The target is a BON domain-containing protein from Actinomycetota.

Target sequence: MSDMANTAIDDRASAERVREHADELRAAAHEIGVTDVRLLDNGVVVVHSDDPGYRHVIALVGRARDIVGSYVHVITDDVPAAVGAPPL

Starting antibody Fv, with VH and VL each numbered sequentially: VH: EVQLVESGGGLVQPGGSLRLSCAASGFTYDRYDDHWVRQAPGKGLEWVASISSSGSYTSYADSVKGRFTISADTSKNTAYLQMNSLRAEDTAVYYCARLDFDYSGDYYTFAFPYWGQGTLVTVSS VL: DIQMTQSPSSLSASVGDRVTITCRASQSVADYSLAWYQQKPGKAPKLLIYSASRLQSGVPSRFSGSRSGTDFTLTISSLQPEDFATYYCQQIDSNLLWTFGQGTKVELK

Predicted structure:
Amino acid sequence: MSDMANTAIDDRASAERVREHADELRAAAHEIGVTDVRLLDNGVVVVHSDDPGYRHVIALVGRARDIVGSYVHVITDDVPAAVGAPPL
Amino acid sequence: EVQLVESGGGLVQPGGSLRLSCAASGFTYDRYDDHWVRQAPGKGLEWVASISSSGSYTSYADSVKGRFTISADTSKNTAYLQMNSLRAEDTAVYYCARLDFDYSGDYYTFAFPYWGQGTLVTVSS
Amino acid sequence: DIQMTQSPSSLSASVGDRVTITCRASQSVADYSLAWYQQKPGKAPKLLIYSASRLQSGVPSRFSGSRSGTDFTLTISSLQPEDFATYYCQQIDSNLLWTFGQGTKVELK
Repeated sequence: MSDMANTAIDDRASAERVREHADELRAAAHEIGVTDVRLLDNGVVVVHSDDPGYRHVIALVGRARDIVGSYVHVITDDVPAAVGAPPL
Repeated sequence: EVQLVESGGGLVQPGGSLRLSCAASGFTYDRYDDHWVRQAPGKGLEWVASISSSGSYTSYADSVKGRFTISADTSKNTAYLQMNSLRAEDTAVYYCARLDFDYSGDYYTFAFPYWGQGTLVTVSS
Repeated sequence: DIQMTQSPSSLSASVGDRVTITCRASQSVADYSLAWYQQKPGKAPKLLIYSASRLQSGVPSRFSGSRSGTDFTLTISSLQPEDFATYYCQQIDSNLLWTFGQGTKVELK
């Protein structure tokens, strides 16, 4: 992968880019053990996680970056920003 | 103002035990990971152990597995490091650090933005 | 396990110099997992840069982070007297293992 592609990976993924990989992202979420995968209009992925720490978020951010080719921000559904997110 | 304060360091003989505490105050997020990082005299930083809030997940560096146990008491906002079977190479300043789960940013700070000032553990005959 | 190798191990510089410190991972490391710290003697480390290039709140803009191929770089554009310190890179891997580089000491020439 070129330096240009690595630099582009730092940019946040748009909702459209995330949707293009929905099947792969749902599969990755299942493997990690998070559920109820949703997507906000700003490209943020919302999941349900029973782990109160970072392990599910870190794991899914890593897998999503590999799948989508850019940074995907992942939040858990217990925060106000997650309200109203429709299914991915 | 946020603060992390370590305590429990001291002088101990090889094979002995100590329990370190990291008391946190002023933090507002319910999700976080706490960490222990040590630094031997004149040496670099070495990550030791991590625990998620409420203690549901732990991880350890290979150098301490089976000897050290990280735990937490969320009602006291305190993390602990139980150190058993101590060796001379465990001599270090032990820092605690916290990674808060900040939902408002564009990217997570997958790093340690908050540190205590450290507590010295000396393992010597 | 991912190893982080910093270069140089130490350097001497003058106030006003441009300083560059490199961190190389033994395996591919994502930008979001890479951070830089400053540590002065007797003090805890202070976070400078996270996600490879993002400046932590309160850190002067003379500090910057970047990536070139497999190497991550911390740059101080014009060294100040308070910048003489030891610098560490850090990463988190997908197995939730944190690793620091061995450090780079920046000394007054």

All structures and binding effects here are model predictions, so experiments might show something different.

What happens in the first trial, with VH R31S in CDR-H1 and VH Y108R in CDR-H3?

Prediction: The pair is strongly disfavored by the calculation, and the starting design remains the current lead. VH R31 forms a salt bridge with target D78, hydrogen-bonds to the target D51 backbone and touches P52 and T76. VH Y108 rests against target V57, H73 and V74. The variant cannot be placed reliably, so its contacts are unknown, and neither swap can be singled out.

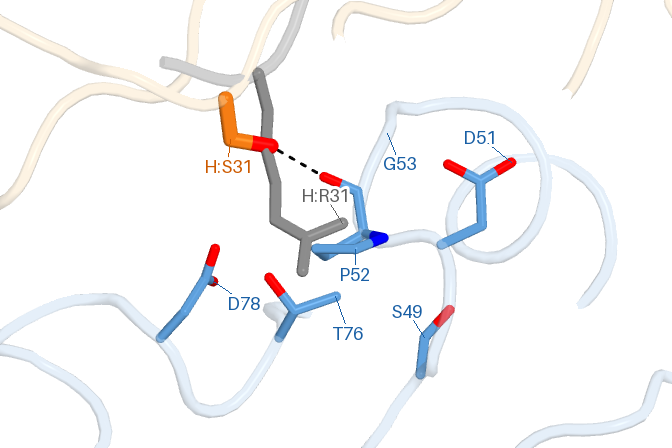
VH R31S near target D51, P52, T76 and D78, with the old side chain gray, the new one orange and target residues blue. In every panel, a dashed line is a polar contact in that particular model; the discussion ignores those that don't recur across predictions.

How does the binder respond to VH Y108P alone?

Prediction: The swap is tolerated, with little change, and is not kept. Proline gives up the tyrosine's packing and its hydrogen bond to the target V74 backbone, only grazing target H73. The binder shifts, losing other hydrogen bonds but linking VH S54 to target D51 and VL R54 to target D10. These new links may offset the losses.

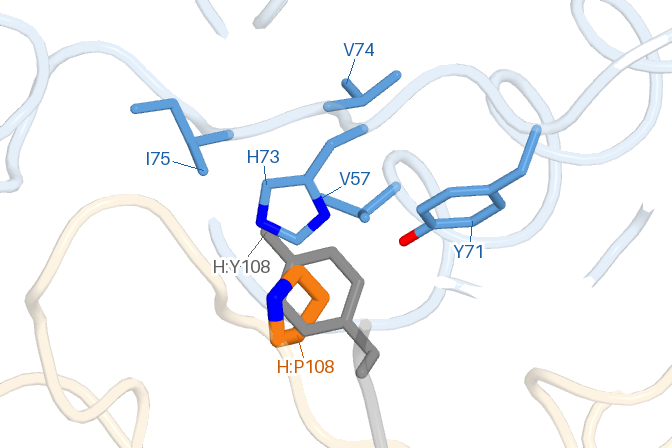
VH Y108P with target V57, Y71, H73, V74 and I75.

What about the neighboring CDR-H3 swap, VH Y107G?

Prediction: This variant is expected to be a weaker binder and is dropped. The tyrosine lies against target R12 and Y71 and hydrogen-bonds to the backbone of target D10 and R12. Glycine makes no lasting contact, and VH Y103 also loses its hold on target I75 and T76. The missing ring and a more flexible loop could both contribute.

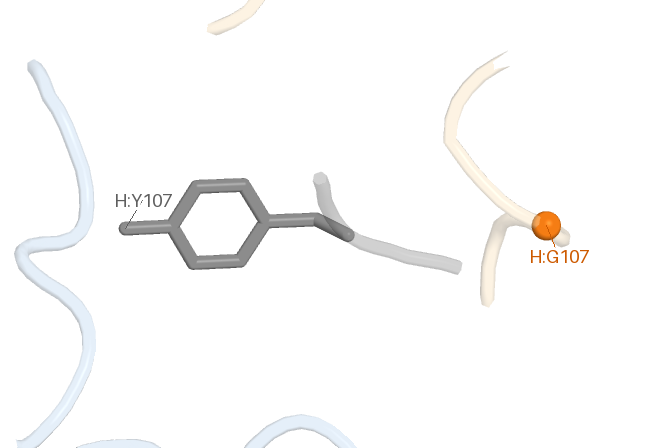
VH Y107G, with the old binder laid onto the new pose and no target residue near enough to draw.

Where does VH R31D lead when combined with VL A30G in CDR-L1?

Prediction: The pair scores above the starting design and becomes the current lead. VH D31 replaces the salt bridge to target D78 with a like-charge approach, while VL G30 only brushes target R65, which alanine packs against. Neither change explains a gain locally. The binder does shift, however: VL V29 and D31 gain backbone hydrogen bonds to target R65 and D10, respectively, and VH S54 bonds to target D51, although VH D33 and D106 lose contacts. Glycine may let CDR-L1 settle closer, but the swaps cannot be credited separately.

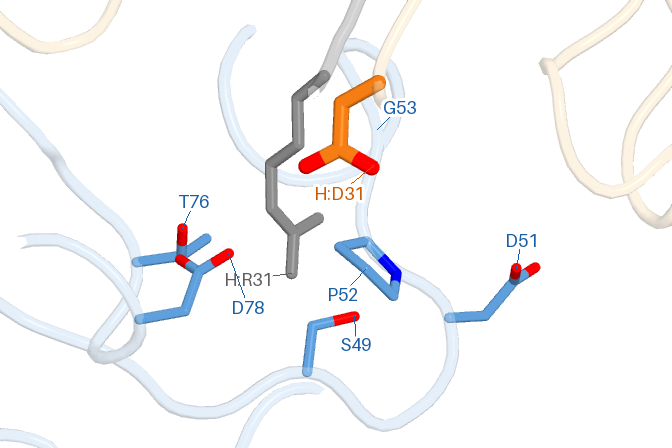
VH R31D with target D51, P52, T76 and D78.

Does the length of an acidic side chain matter in the CDR-L1 trial VL D31E?

Prediction: The variant scores level with the current lead, which stays. Glutamate keeps the packing and backbone hydrogen bond to target D10, along with the proximity of two negative charges. An extra methylene seems to matter little, although VH S54 loses its bond to target D51.

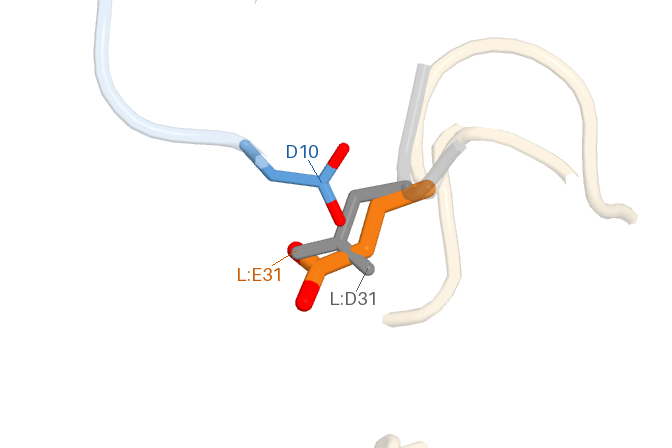
VL D31E beside target D10.

What follows from exchanging an aromatic for an aliphatic side chain in CDR-H3, with VH Y103L?

Prediction: The swap is favored by the calculation and is carried forward. Tyrosine contacts target I75 and V79, whereas leucine turns to target Y54 and V57. Its compact, branched shape probably suits this hydrophobic patch at the start of the helix. VH G105 also gains a backbone hydrogen bond to target H73, and VH D33 takes up packing on target Y54 as VH F110 leaves it.

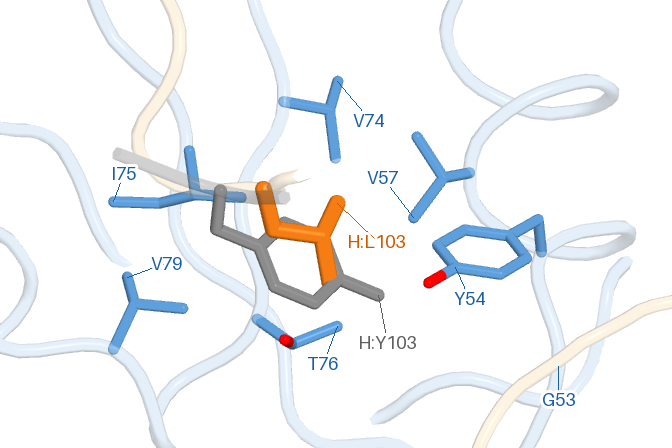
VH Y103L among target Y54, V57, I75 and V79.

How does VL G30M fare in CDR-L1?

Prediction: It scores far below the current lead and is discarded. Glycine scarcely reaches target D10 and R65, while methionine packs against R65. That added contact does not explain the drop. The loop may need very little bulk here, or a backbone shape that glycine adopts easily.

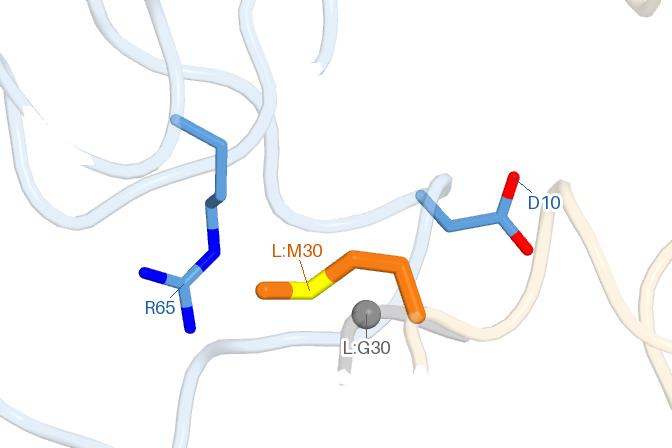
VL G30M with target D10 and R65.

What is the effect of two CDR-H3 swaps together, VH L103D and VH F110W?

Prediction: The combination is expected to be a much weaker binder and is not kept. VH L103 contacts target Y54 and V57, and VH F110 contacts target I58 and V61, but the variant has no dependable modelled position. Burying an aspartate in a hydrophobic patch is generally costly, and tryptophan needs more room than phenylalanine. Either could be responsible.

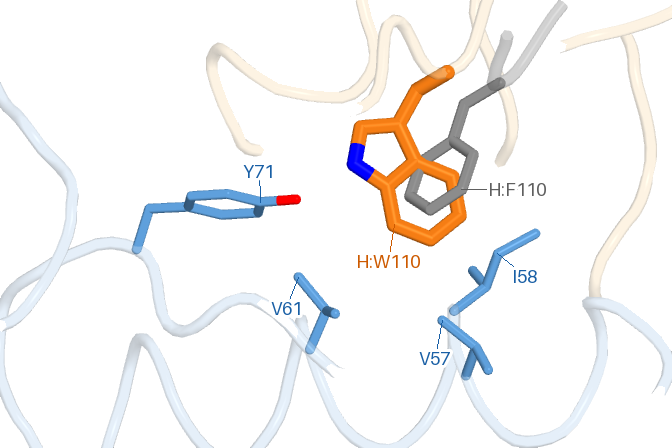
VH F110W with target V57, I58, V61 and Y71.

Suppose the trial pairs VH S54G in CDR-H2 with VL G30Y?

Prediction: This is predicted to be very damaging, so the current lead stands. VH G54 still bonds to target D51 through its backbone but loses serine's packing on target P52. VL Y30 reaches target R65, while framework residue VL R67 loses a salt bridge to target D10, and VH L99 and VL I92 lose hydrophobic contacts. The result fits a dislike of bulk at VL 30, though the VH swap may share the blame.

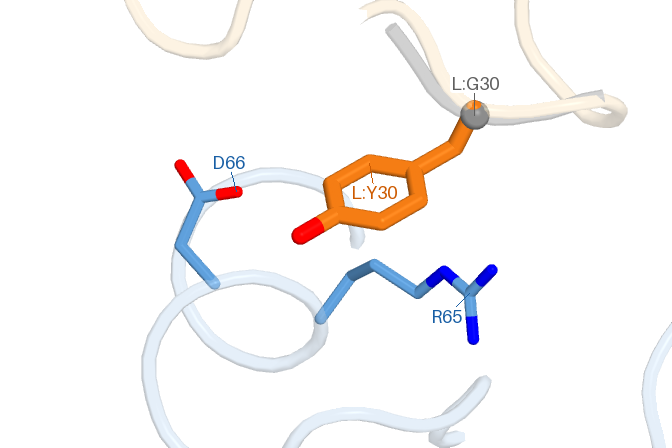
VL G30Y with target R65 and D66, the old binder laid onto the new pose.

And if VL G30Y comes with the reversal VH L103Y?

Prediction: The calculation strongly disfavors this pair, and both swaps are dropped. VH Y103 leaves target Y54 and V57 for I75 and V79. VL Y30 packs against target R65 and D66 and hydrogen-bonds to D66, while the binder shifts and VL R67 again loses its salt bridge. The new contacts apparently do not make up for undoing a helpful swap and enlarging VL 30.

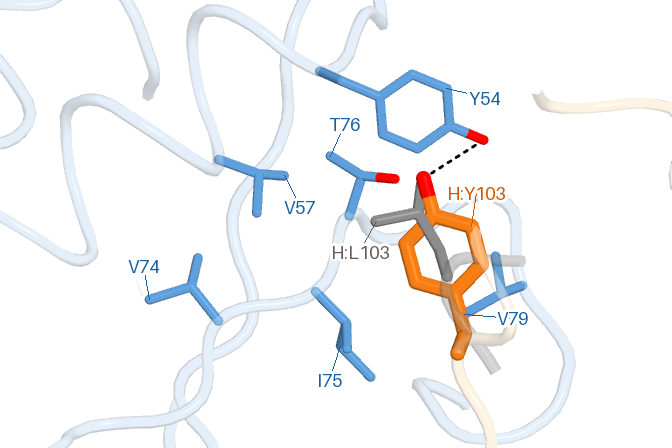
VH L103Y with target Y54, V57, I75 and V79.

What does removing a CDR-H2 ring do, in VH Y57A?

Prediction: The swap is essentially neutral and is not adopted. Alanine touches target R55 just as tyrosine does, suggesting that the ring adds little in this design.

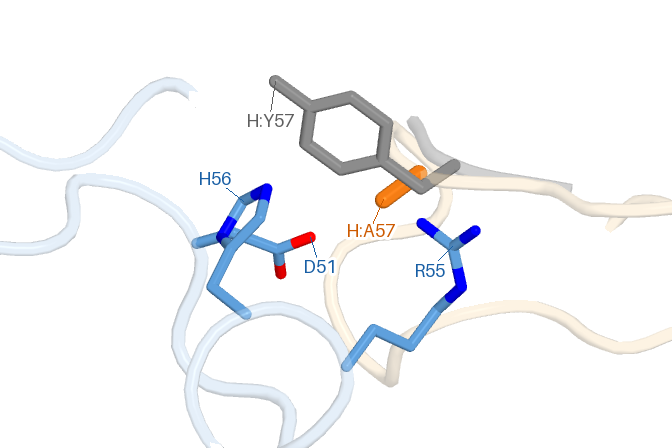
VH Y57A with target D51, R55 and H56.

How do two leucines perform, VH S53L in CDR-H2 and VH F110L in CDR-H3?

Prediction: The variant scores below the current lead and is set aside. VH S53 only skims target P52 and G53, and leucine finds no steady partner there. VH L110 keeps target I58 but trades V61 for Y54. As the binder shifts, VL I92 and S94 lose target I58 and G62, respectively. Leucine may fill the space along the helix less well than phenylalanine, though this trial does not isolate it.

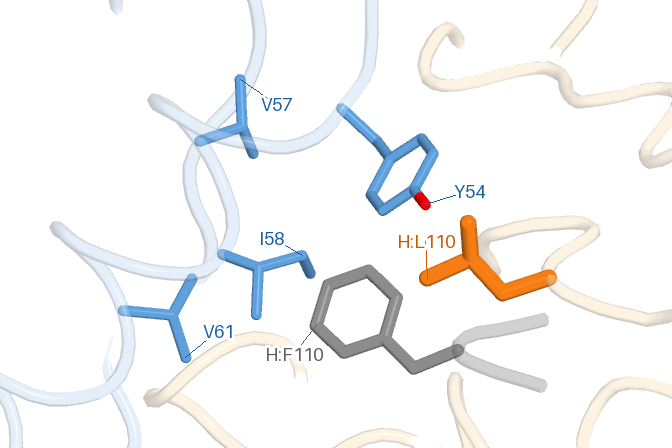
VH F110L with target Y54, V57, I58 and V61.

What does VH F110W do on its own?

Prediction: It is expected to bind far more weakly and is rejected. Tryptophan touches the same target residues, I58 and V61, and the only other loss is the salt bridge between VL R67 and target D10. These contacts hardly explain so large a drop, but the bigger ring may fit poorly. This swap could be enough to account for the earlier result with VH L103D.

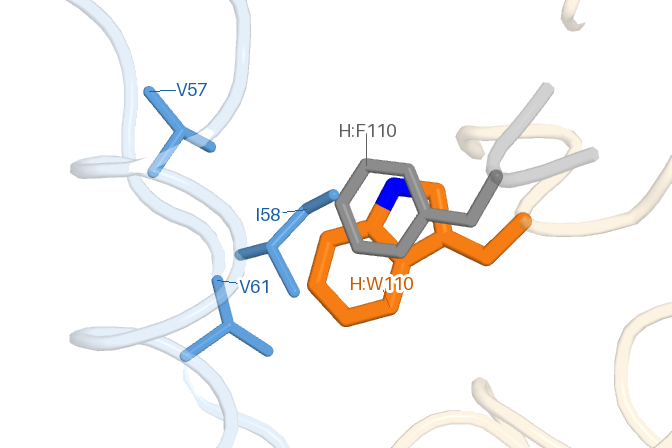
VH F110W with target V57, I58 and V61.

What comes of VH S54W in CDR-H2 alongside VL Y32L in CDR-L1?

Prediction: The pair scores far below the current lead and goes no further. VH S54 hydrogen-bonds to target D51 beside P52, and VL Y32 spreads across target V61, R65 and Y71. The variant's placement is too uncertain to read contacts from. Tryptophan could crowd the target loop, or leucine could cover too little of the helix.

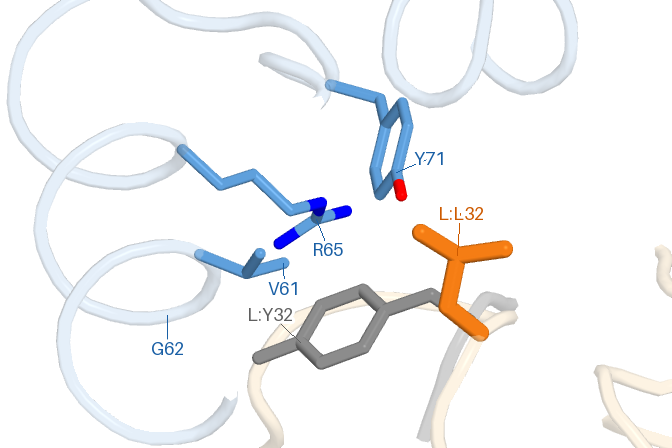
VL Y32L with target V61, G62, R65 and Y71, the variant laid onto the earlier design's pose.

How does the calculation treat VH D31F in CDR-H1 with VH Y108S in CDR-H3?

Prediction: It disfavors them heavily, and neither is kept. VH D31 now packs against target Y54 and bonds to it through the backbone, while VH Y108 contacts target V57, H73 and V74. No trustworthy complex emerges for the variant. Since proline was tolerated at VH 108 in the starting design, losing that ring is not necessarily the cause.

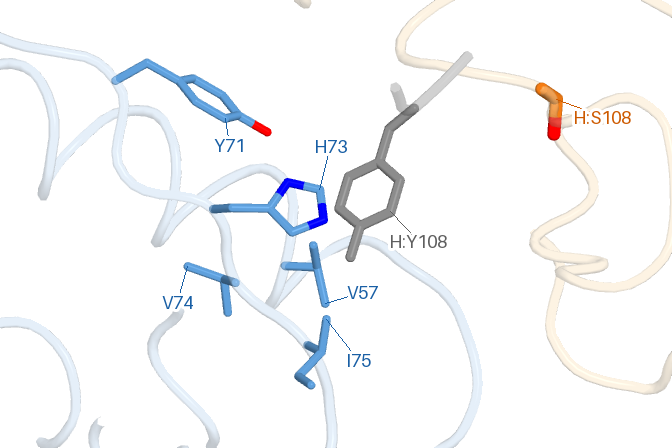
VH Y108S with target V57, Y71, H73 and V74, the variant laid onto the earlier design's pose.

What if two aspartates are replaced, through VH D33T in CDR-H1 and VH D106H in CDR-H3?

Prediction: A much weaker binder is expected, leaving the current lead in place. VH D33 packs against target Y54 and hydrogen-bonds to its backbone, and VH D106 makes a backbone hydrogen bond to target R12. The variant is not docked with any certainty. Threonine may be unable to reproduce the first bond, or negative charge may be useful near target R12.

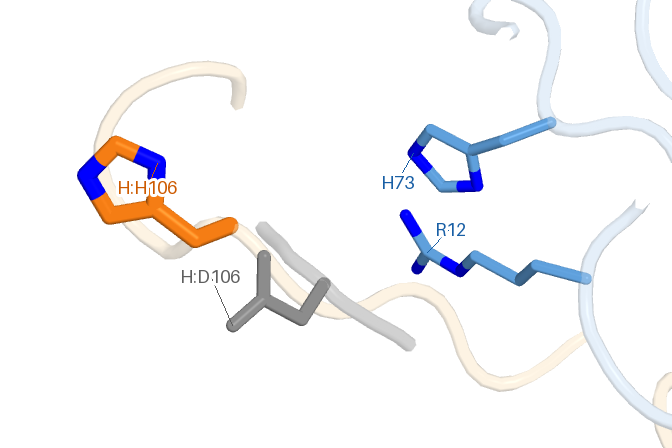
VH D106H with target R12 and H73, the variant laid onto the earlier design's pose.

What results from VH S56K in CDR-H2 together with VH G105S in CDR-H3?

Prediction: The pair is predicted to be advantageous and becomes the current lead. VH K56 exchanges serine's hydrogen bond to target D51 for a salt bridge with target D50, while VH S105 keeps glycine's backbone bond to target H73. VH S52 and Y57 gain hydrogen bonds to target D51 and D50, respectively, although VH D33 now approaches the like-charged D51. A positive charge plausibly suits this acidic loop, but serine may also help by steadying CDR-H3.

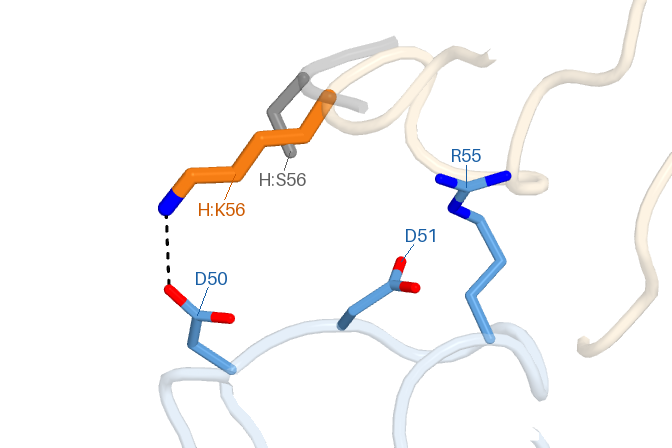
VH S56K with target D50, D51 and R55.

The best design overall carries VH R31D, S56K, Y103L and G105S with VL A30G. It scores far above the start, and its interface is modelled with confidence.

Final sequence: VH: EVQLVESGGGLVQPGGSLRLSCAASGFTYDDYDDHWVRQAPGKGLEWVASISSSGKYTSYADSVKGRFTISADTSKNTAYLQMNSLRAEDTAVYYCARLDFDLSSDYYTFAFPYWGQGTLVTVSS VL: DIQMTQSPSSLSASVGDRVTITCRASQSVGDYSLAWYQQKPGKAPKLLIYSASRLQSGVPSRFSGSRSGTDFTLTISSLQPEDFATYYCQQIDSNLLWTFGQGTKVELK

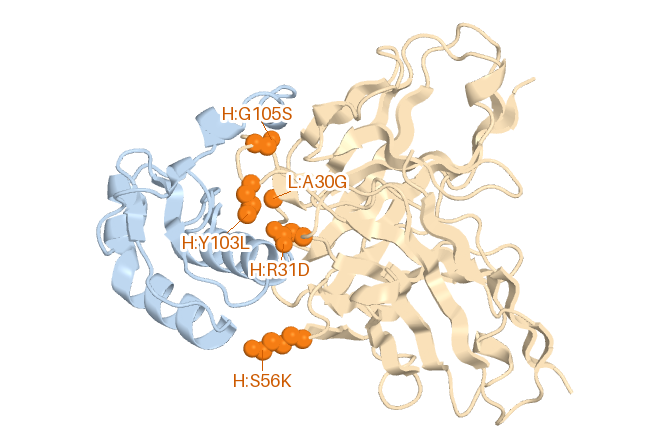
The final complex, with the target pale blue, the binder pale orange and side chains that differ from the start as orange spheres.

The predictions favor well-fitted hydrophobic side chains against target Y54, V57, I58 and V61. Leucine is preferred to tyrosine at VH 103, and phenylalanine to tryptophan at VH 110. VL Y32, I92 and L96 extend the cover along the helix, and VH 107 does better as tyrosine than as glycine.

Around this core, the favored design offers target D50 and D51 a lysine at VH 56 and hydroxyl groups at VH 52, 54 and 57. It keeps aspartates at VH 31, 33 and 106, contacting target Y54 and R12, though their individual value is unresolved. VH 57, VH 108 and VL 31 each tolerate a swap.

The calculations argue against bulk at VL 30, where glycine is retained, and against enlarging VH 110. They also urge caution with charge at VH 103. On this target, an added contact is not enough to improve predicted binding if the side chain fits poorly.